Residue replacements in a nanobody against methylated-DNA--protein-cysteine methyltransferase

The target is a bacterial methylated-DNA--protein-cysteine methyltransferase.

Target sequence: MYYNYLPSPLGLIEIAANEQGLTAVSFCTAATQPCSEQPLLLAAKTQLAAYFGKELTEFDLPLAASGTAFQQQVWRALTGVPYGRTASYRDIAIAIANPKGVRAVGLANSKNPLAIIVPCHRVIGANGTLTGYAGGLDKKAWLLQHEEVTGLKW

Starting nanobody, numbered sequentially: EVQLLESGGGLVQPGGSLRLSCAASGFPMQYYAMSWVRQAPGKGPEWVSGINTNGGTTYYADSVKGRFTISRDNSKNTLYLQMNSLRAEDTAVYYCAKTVRGYGDGWKVLYRGQGTLVTVSS

All structures and binding changes described here are computational predictions, not measurements.

Trial 1. G102H, in the binder's CDR3, reduces predicted binding relative to the starting design. The glycine backbone hydrogen-bonds to target loop residue T57, whereas the histidine variant cannot be placed reliably. This close backbone approach may leave little room for a side chain.

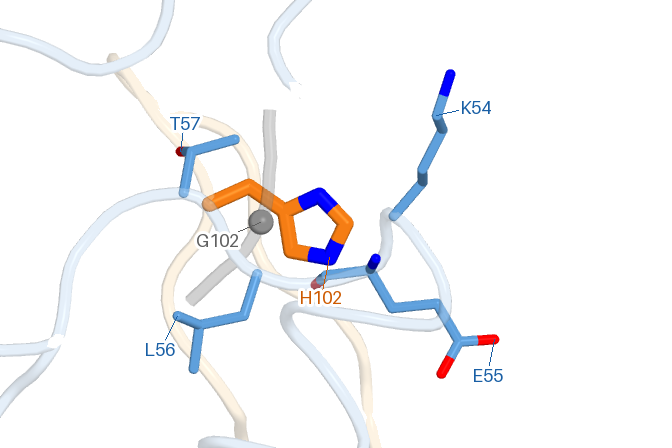
G102H beside target K54, E55, L56 and T57, with the old side chain gray, the new one orange and target residues blue. Throughout, dashed lines are the polar contacts of just the one model drawn; only those that persist from model to model count as bonds in the text.

Trial 2. With K108N in CDR3, the modelled interface deteriorates. The lysine rests against target E55 and forms a salt bridge with it. The variant's binding mode is uncertain, but a shorter, neutral asparagine cannot supply that charge pairing.

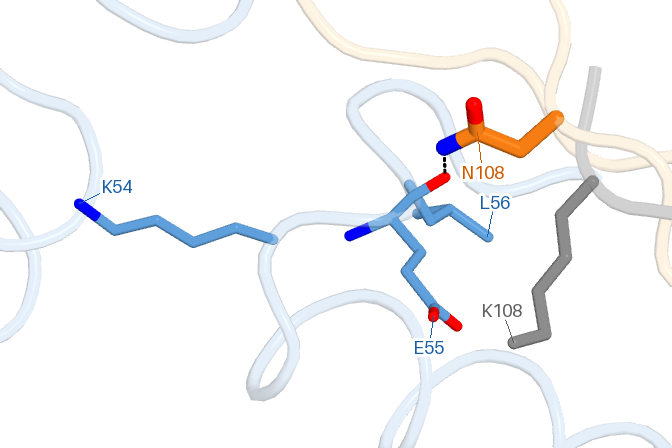
K108N with target K54, E55 and L56.

Trial 3. G102T is expected to reduce affinity. No dependable pose shows whether the backbone bond to target T57 survives. Since threonine and histidine are both disfavored, the position probably needs glycine's small size or backbone flexibility.

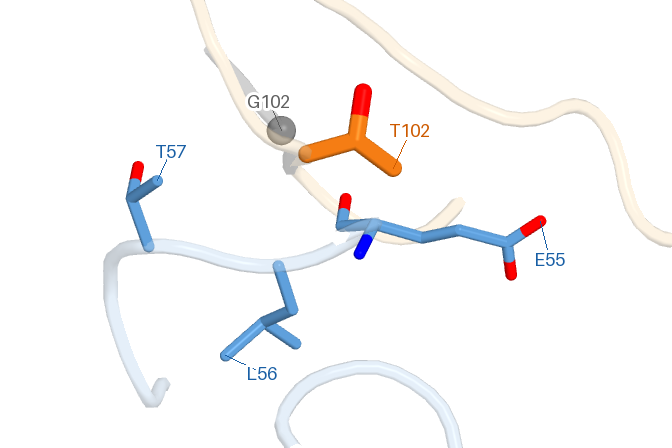
G102T with target E55, L56 and T57.

Trial 4. T53I in CDR2, combined with K108Y, reduces predicted binding. Binder T53 hydrogen-bonds to target D60 through both backbone and side chain. The replacements remove its hydroxyl and the charge facing target E55, but the resulting pose is uncertain and their effects cannot be separated.

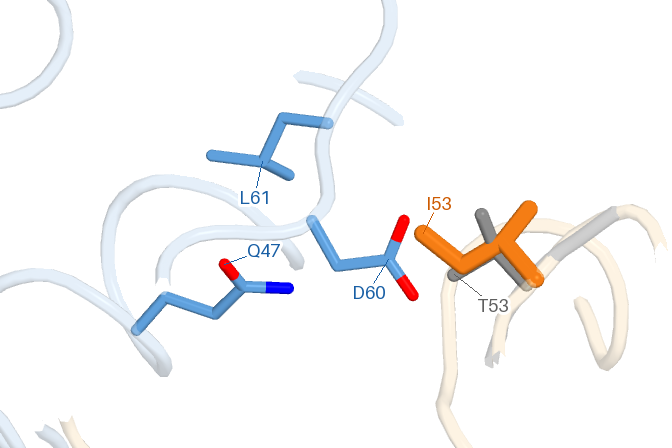
T53I overlaid on the earlier pose, with target Q47, D60 and L61.

Trial 5. Predicted binding is reduced by Y31R in CDR1. The tyrosine covers a nonpolar patch formed by target P39, L40, A43 and P62. The variant has no reliable placement, although a charged group plausibly suits this surface less than an aromatic ring.

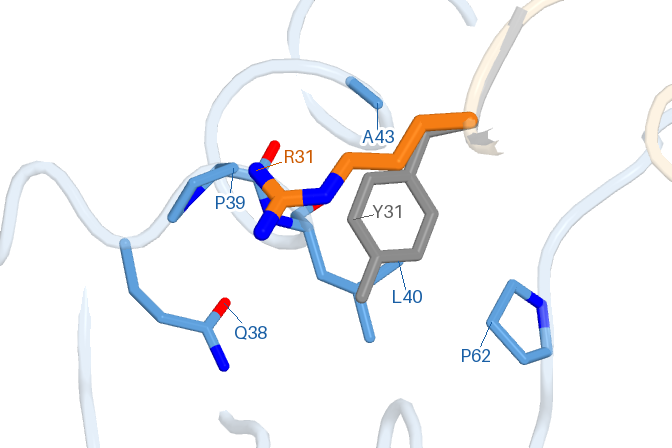
Y31R overlaid on the earlier pose, with target P39, L40, A43 and P62.

Trial 6. V100L in CDR3 improves the modelled interface, and this variant becomes the current lead. Both valine and leucine lie against target L56. The longer leucine may fill the space beside this hydrophobic partner more completely.

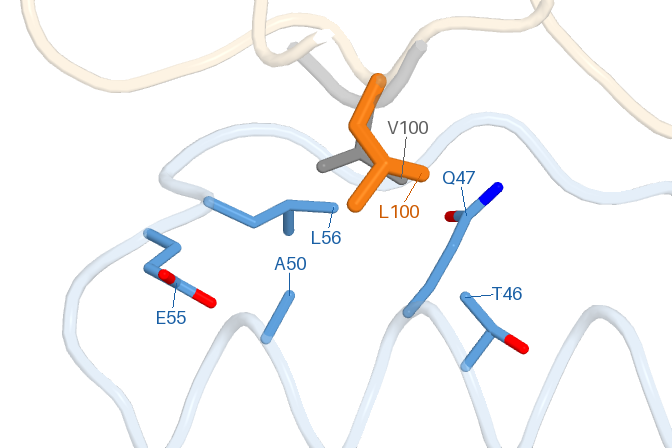
V100L with target T46, Q47, A50 and L56.

Trial 7. Together, Y31R and Y32H in CDR1 greatly reduce predicted binding. In the current lead, Y31 contacts target P39, L40 and P62, while Y32 contacts target A43. The variant cannot be positioned with confidence; losing both tyrosines may undermine packing along this target helix.

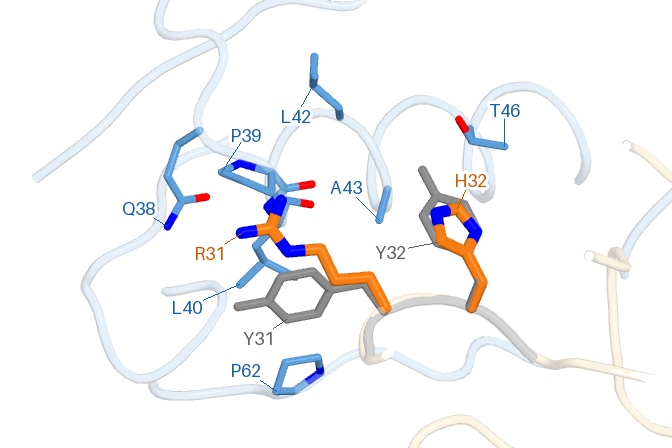
Y31R and Y32H overlaid on the earlier pose, with target P39, L40, A43, T46 and P62.

Trial 8. The modelled interface deteriorates with Y32G. Glycine gives up the contact with target A43 and only grazes target D60, while binder T53 loses its packing against D60. The ring may therefore help seat neighboring parts of the interface.

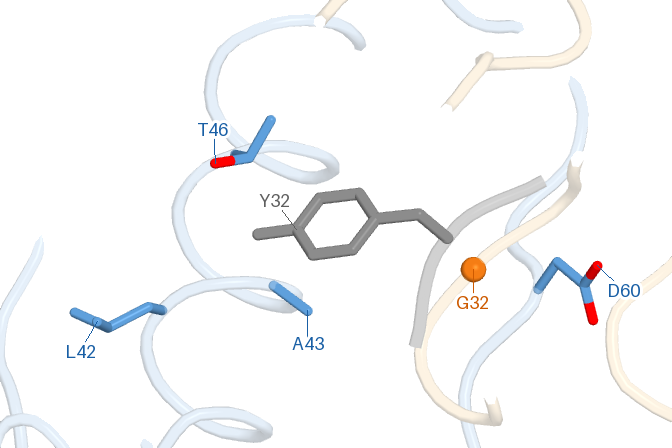
Y32G with target L42, A43, T46 and D60.

Trial 9. P28T in CDR1 and Y103R in CDR3 are jointly expected to enhance affinity, and both are carried forward. Threonine keeps proline's contact with target P39. Arginine retains the packing against target T57 and Y83, reaches K54 and E55, and adds a hydrogen bond to Y83. These additions suggest a contribution from arginine, but neither replacement is tested alone.

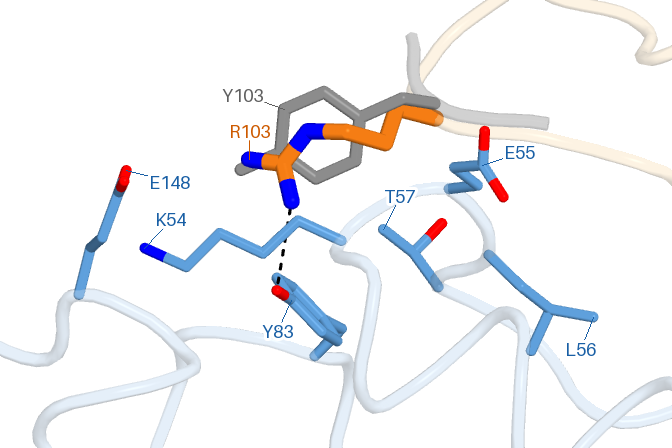
Y103R with target K54, E55, T57, Y83 and E148.

Trial 10. Y31A sharply reduces predicted binding. Where tyrosine covers target P39, L40 and P62, alanine merely brushes P39 and A43. Binder K108 also loses packing against target E55, and a salt bridge gained between binder R101 and target E58 does not compensate. A methyl group appears too small for the nonpolar patch.

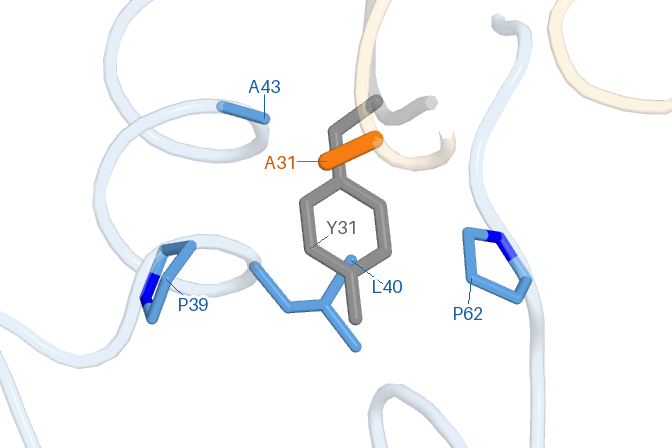
Y31A with target P39, L40, A43 and P62.

Trial 11. With T53V, the modelled interface deteriorates markedly. Valine preserves the packing and backbone hydrogen bond to target D60, but the side-chain hydrogen bond disappears, as does binder R103's contact with target E55. Because valine and threonine are nearly the same shape, the missing hydroxyl is the likely cause.

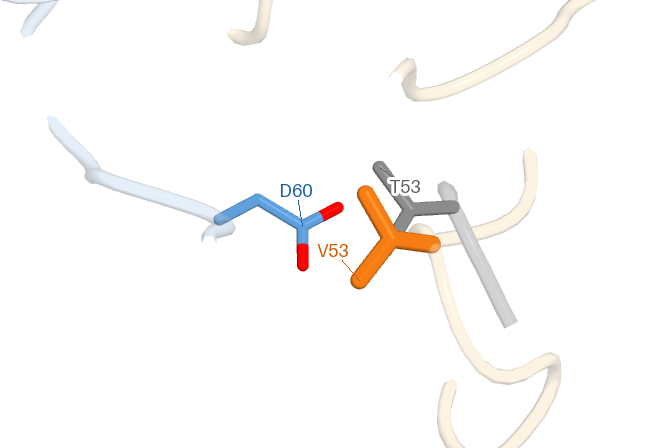
T53V with target D60.

Trial 12. K108Y alone is expected to reduce affinity substantially. Tyrosine still touches target E55, but a hydrogen bond takes the place of the salt bridge. Elsewhere, binder R101 gains bonds to target T57 and E58, while binder R103 leaves target K54 and E55. As with asparagine, a neutral side chain seems a poor substitute for the positive charge.

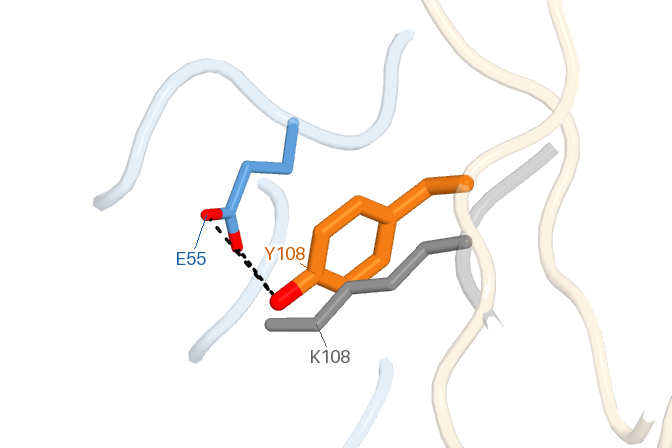
K108Y with target E55.

Trial 13. Y32T reduces predicted binding. The packing against target A43 is lost, and threonine finds no lasting partner, probably because it is too short. Binder R103 also loses contact with target E55 and sits near the like charge of target K54, which may add repulsion.

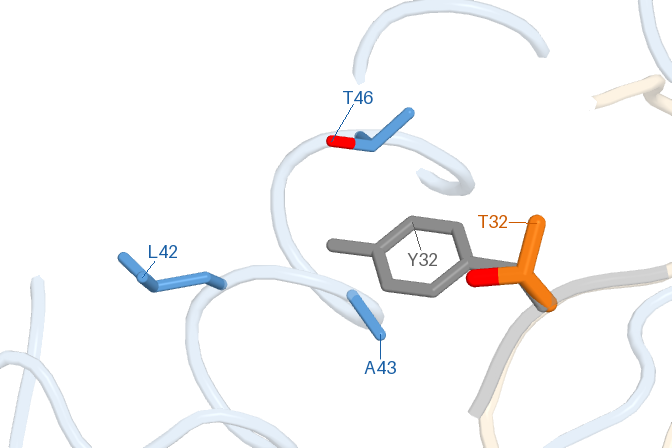
Y32T with target L42, A43 and T46.

Trial 14. Y31V is expected to reduce affinity. Valine contacts target P39, L40 and A43 but, unlike tyrosine, misses P62. The penalty is smaller than with alanine, consistent with partial coverage of the nonpolar patch.

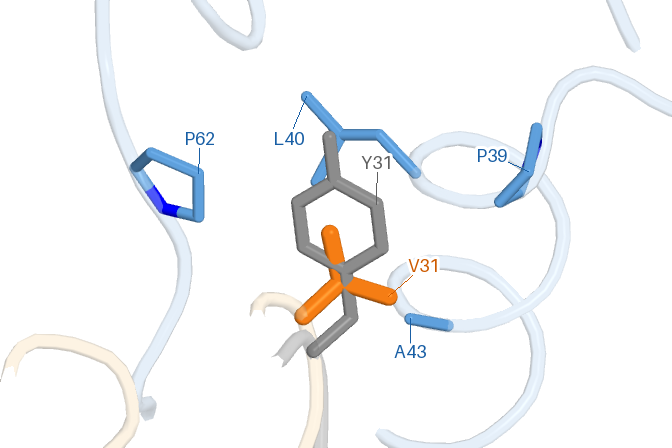
Y31V with target P39, L40, A43 and P62.

Trial 15. The modelled interface deteriorates with R101E in CDR3. In the current lead, arginine only skims target L56, T57 and E58. Glutamate settles against L56, while binder R103 trades its packing against target K54 and E55 for a hydrogen bond to T57. These contacts do not clearly explain the result, but a negative charge may be unfavorable beside this acidic loop.

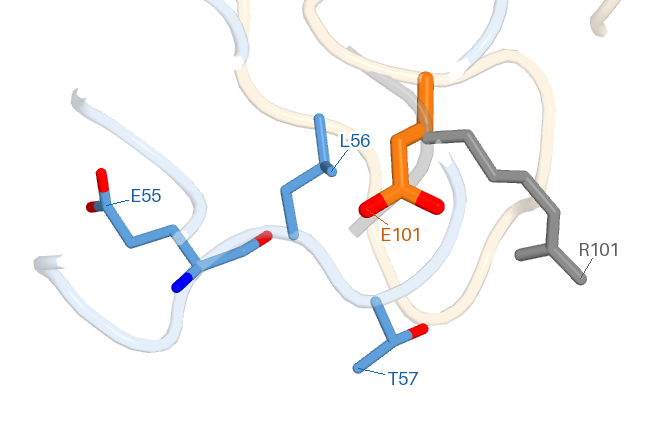
R101E with target E55, L56 and T57.

Trial 16. Predicted binding is improved by A33R in CDR1, which joins the current lead. Alanine has no consistent target contact, whereas arginine forms salt bridges with target E58 and D60 and hydrogen-bonds to the E58 backbone. Binder R101 also regains its bonds to target T57 and E58, and binder Y32 reaches target T46, although binder R103 loses some packing. The gain plausibly comes from extending a positive charge toward two carboxylates.

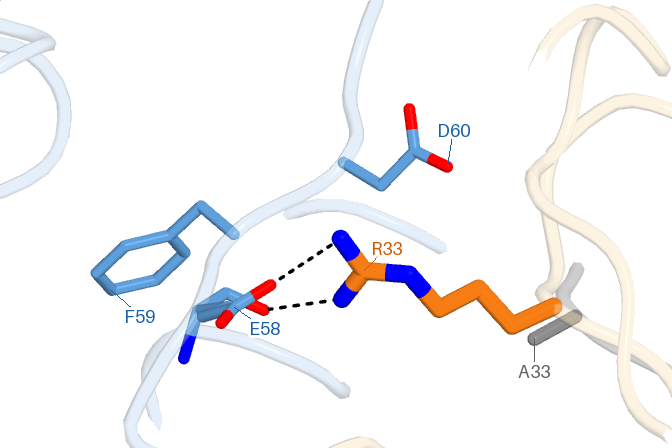
A33R with target E58, F59 and D60.

Trial 17. Y32F, combined with L110D in CDR3, leaves predicted binding essentially unchanged, and neither is retained. Phenylalanine contacts target A43 and T46 as tyrosine does, suggesting that the hydroxyl is dispensable. Binder position 110 hardly reaches target T46 with either side chain. Binder R33 loses its interactions with target E58, perhaps offset by new backbone hydrogen bonds from binder Y31 and R101.

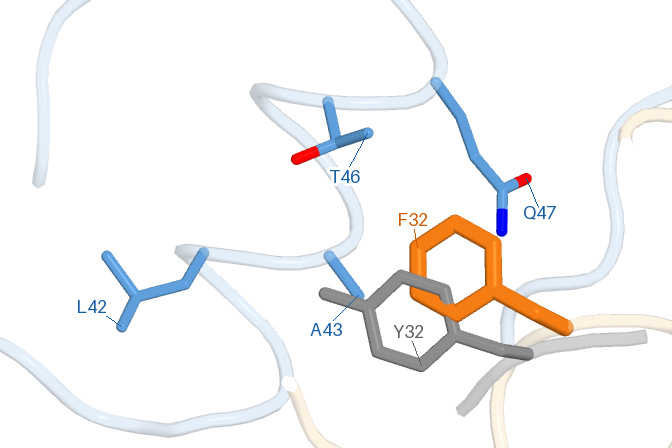
Y32F with target L42, A43, T46 and Q47.

The best design overall carries P28T, A33R, V100L and Y103R. Its interface is modelled with confidence, and its predicted binding is greatly improved over the start.

Final sequence: EVQLLESGGGLVQPGGSLRLSCAASGFTMQYYRMSWVRQAPGKGPEWVSGINTNGGTTYYADSVKGRFTISRDNSKNTLYLQMNSLRAEDTAVYYCAKTLRGRGDGWKVLYRGQGTLVTVSS

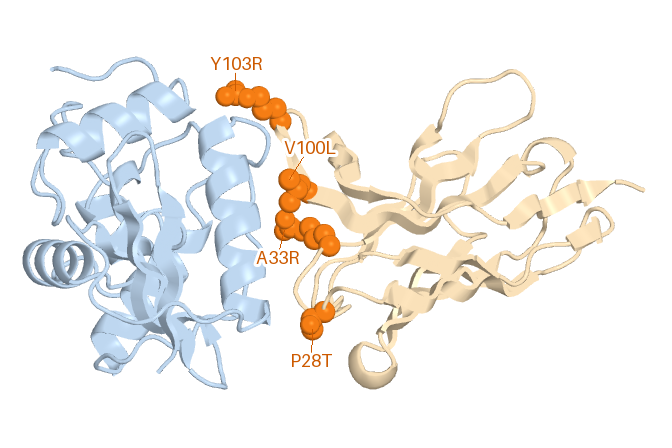
The final complex, with the target pale blue, the binder pale orange and side chains that differ from the start as orange spheres.

The predictions favor a binder that brings positive charge and hydrogen bonds to the target's acidic loop. Binder R33 pairs with target E58 and D60, binder R101 with E58, and binder K108 with E55. In the final model, binder R103 also hydrogen-bonds to target Y83 and forms a salt bridge with target E148. Along the same loop, the preferred binder residues are threonine at 53 for its hydroxyl, leucine at 100 against target L56, and glycine at 102 beside target T57.

Against the target's helical surface from P39 to T46, and nearby P62, the predictions favor aromatic rings at binder positions 31 and 32. They disfavor shrinking either ring, placing arginine at 31, removing the hydroxyl at 53, reversing the charge at 101, adding a side chain at 102 or neutralizing 108.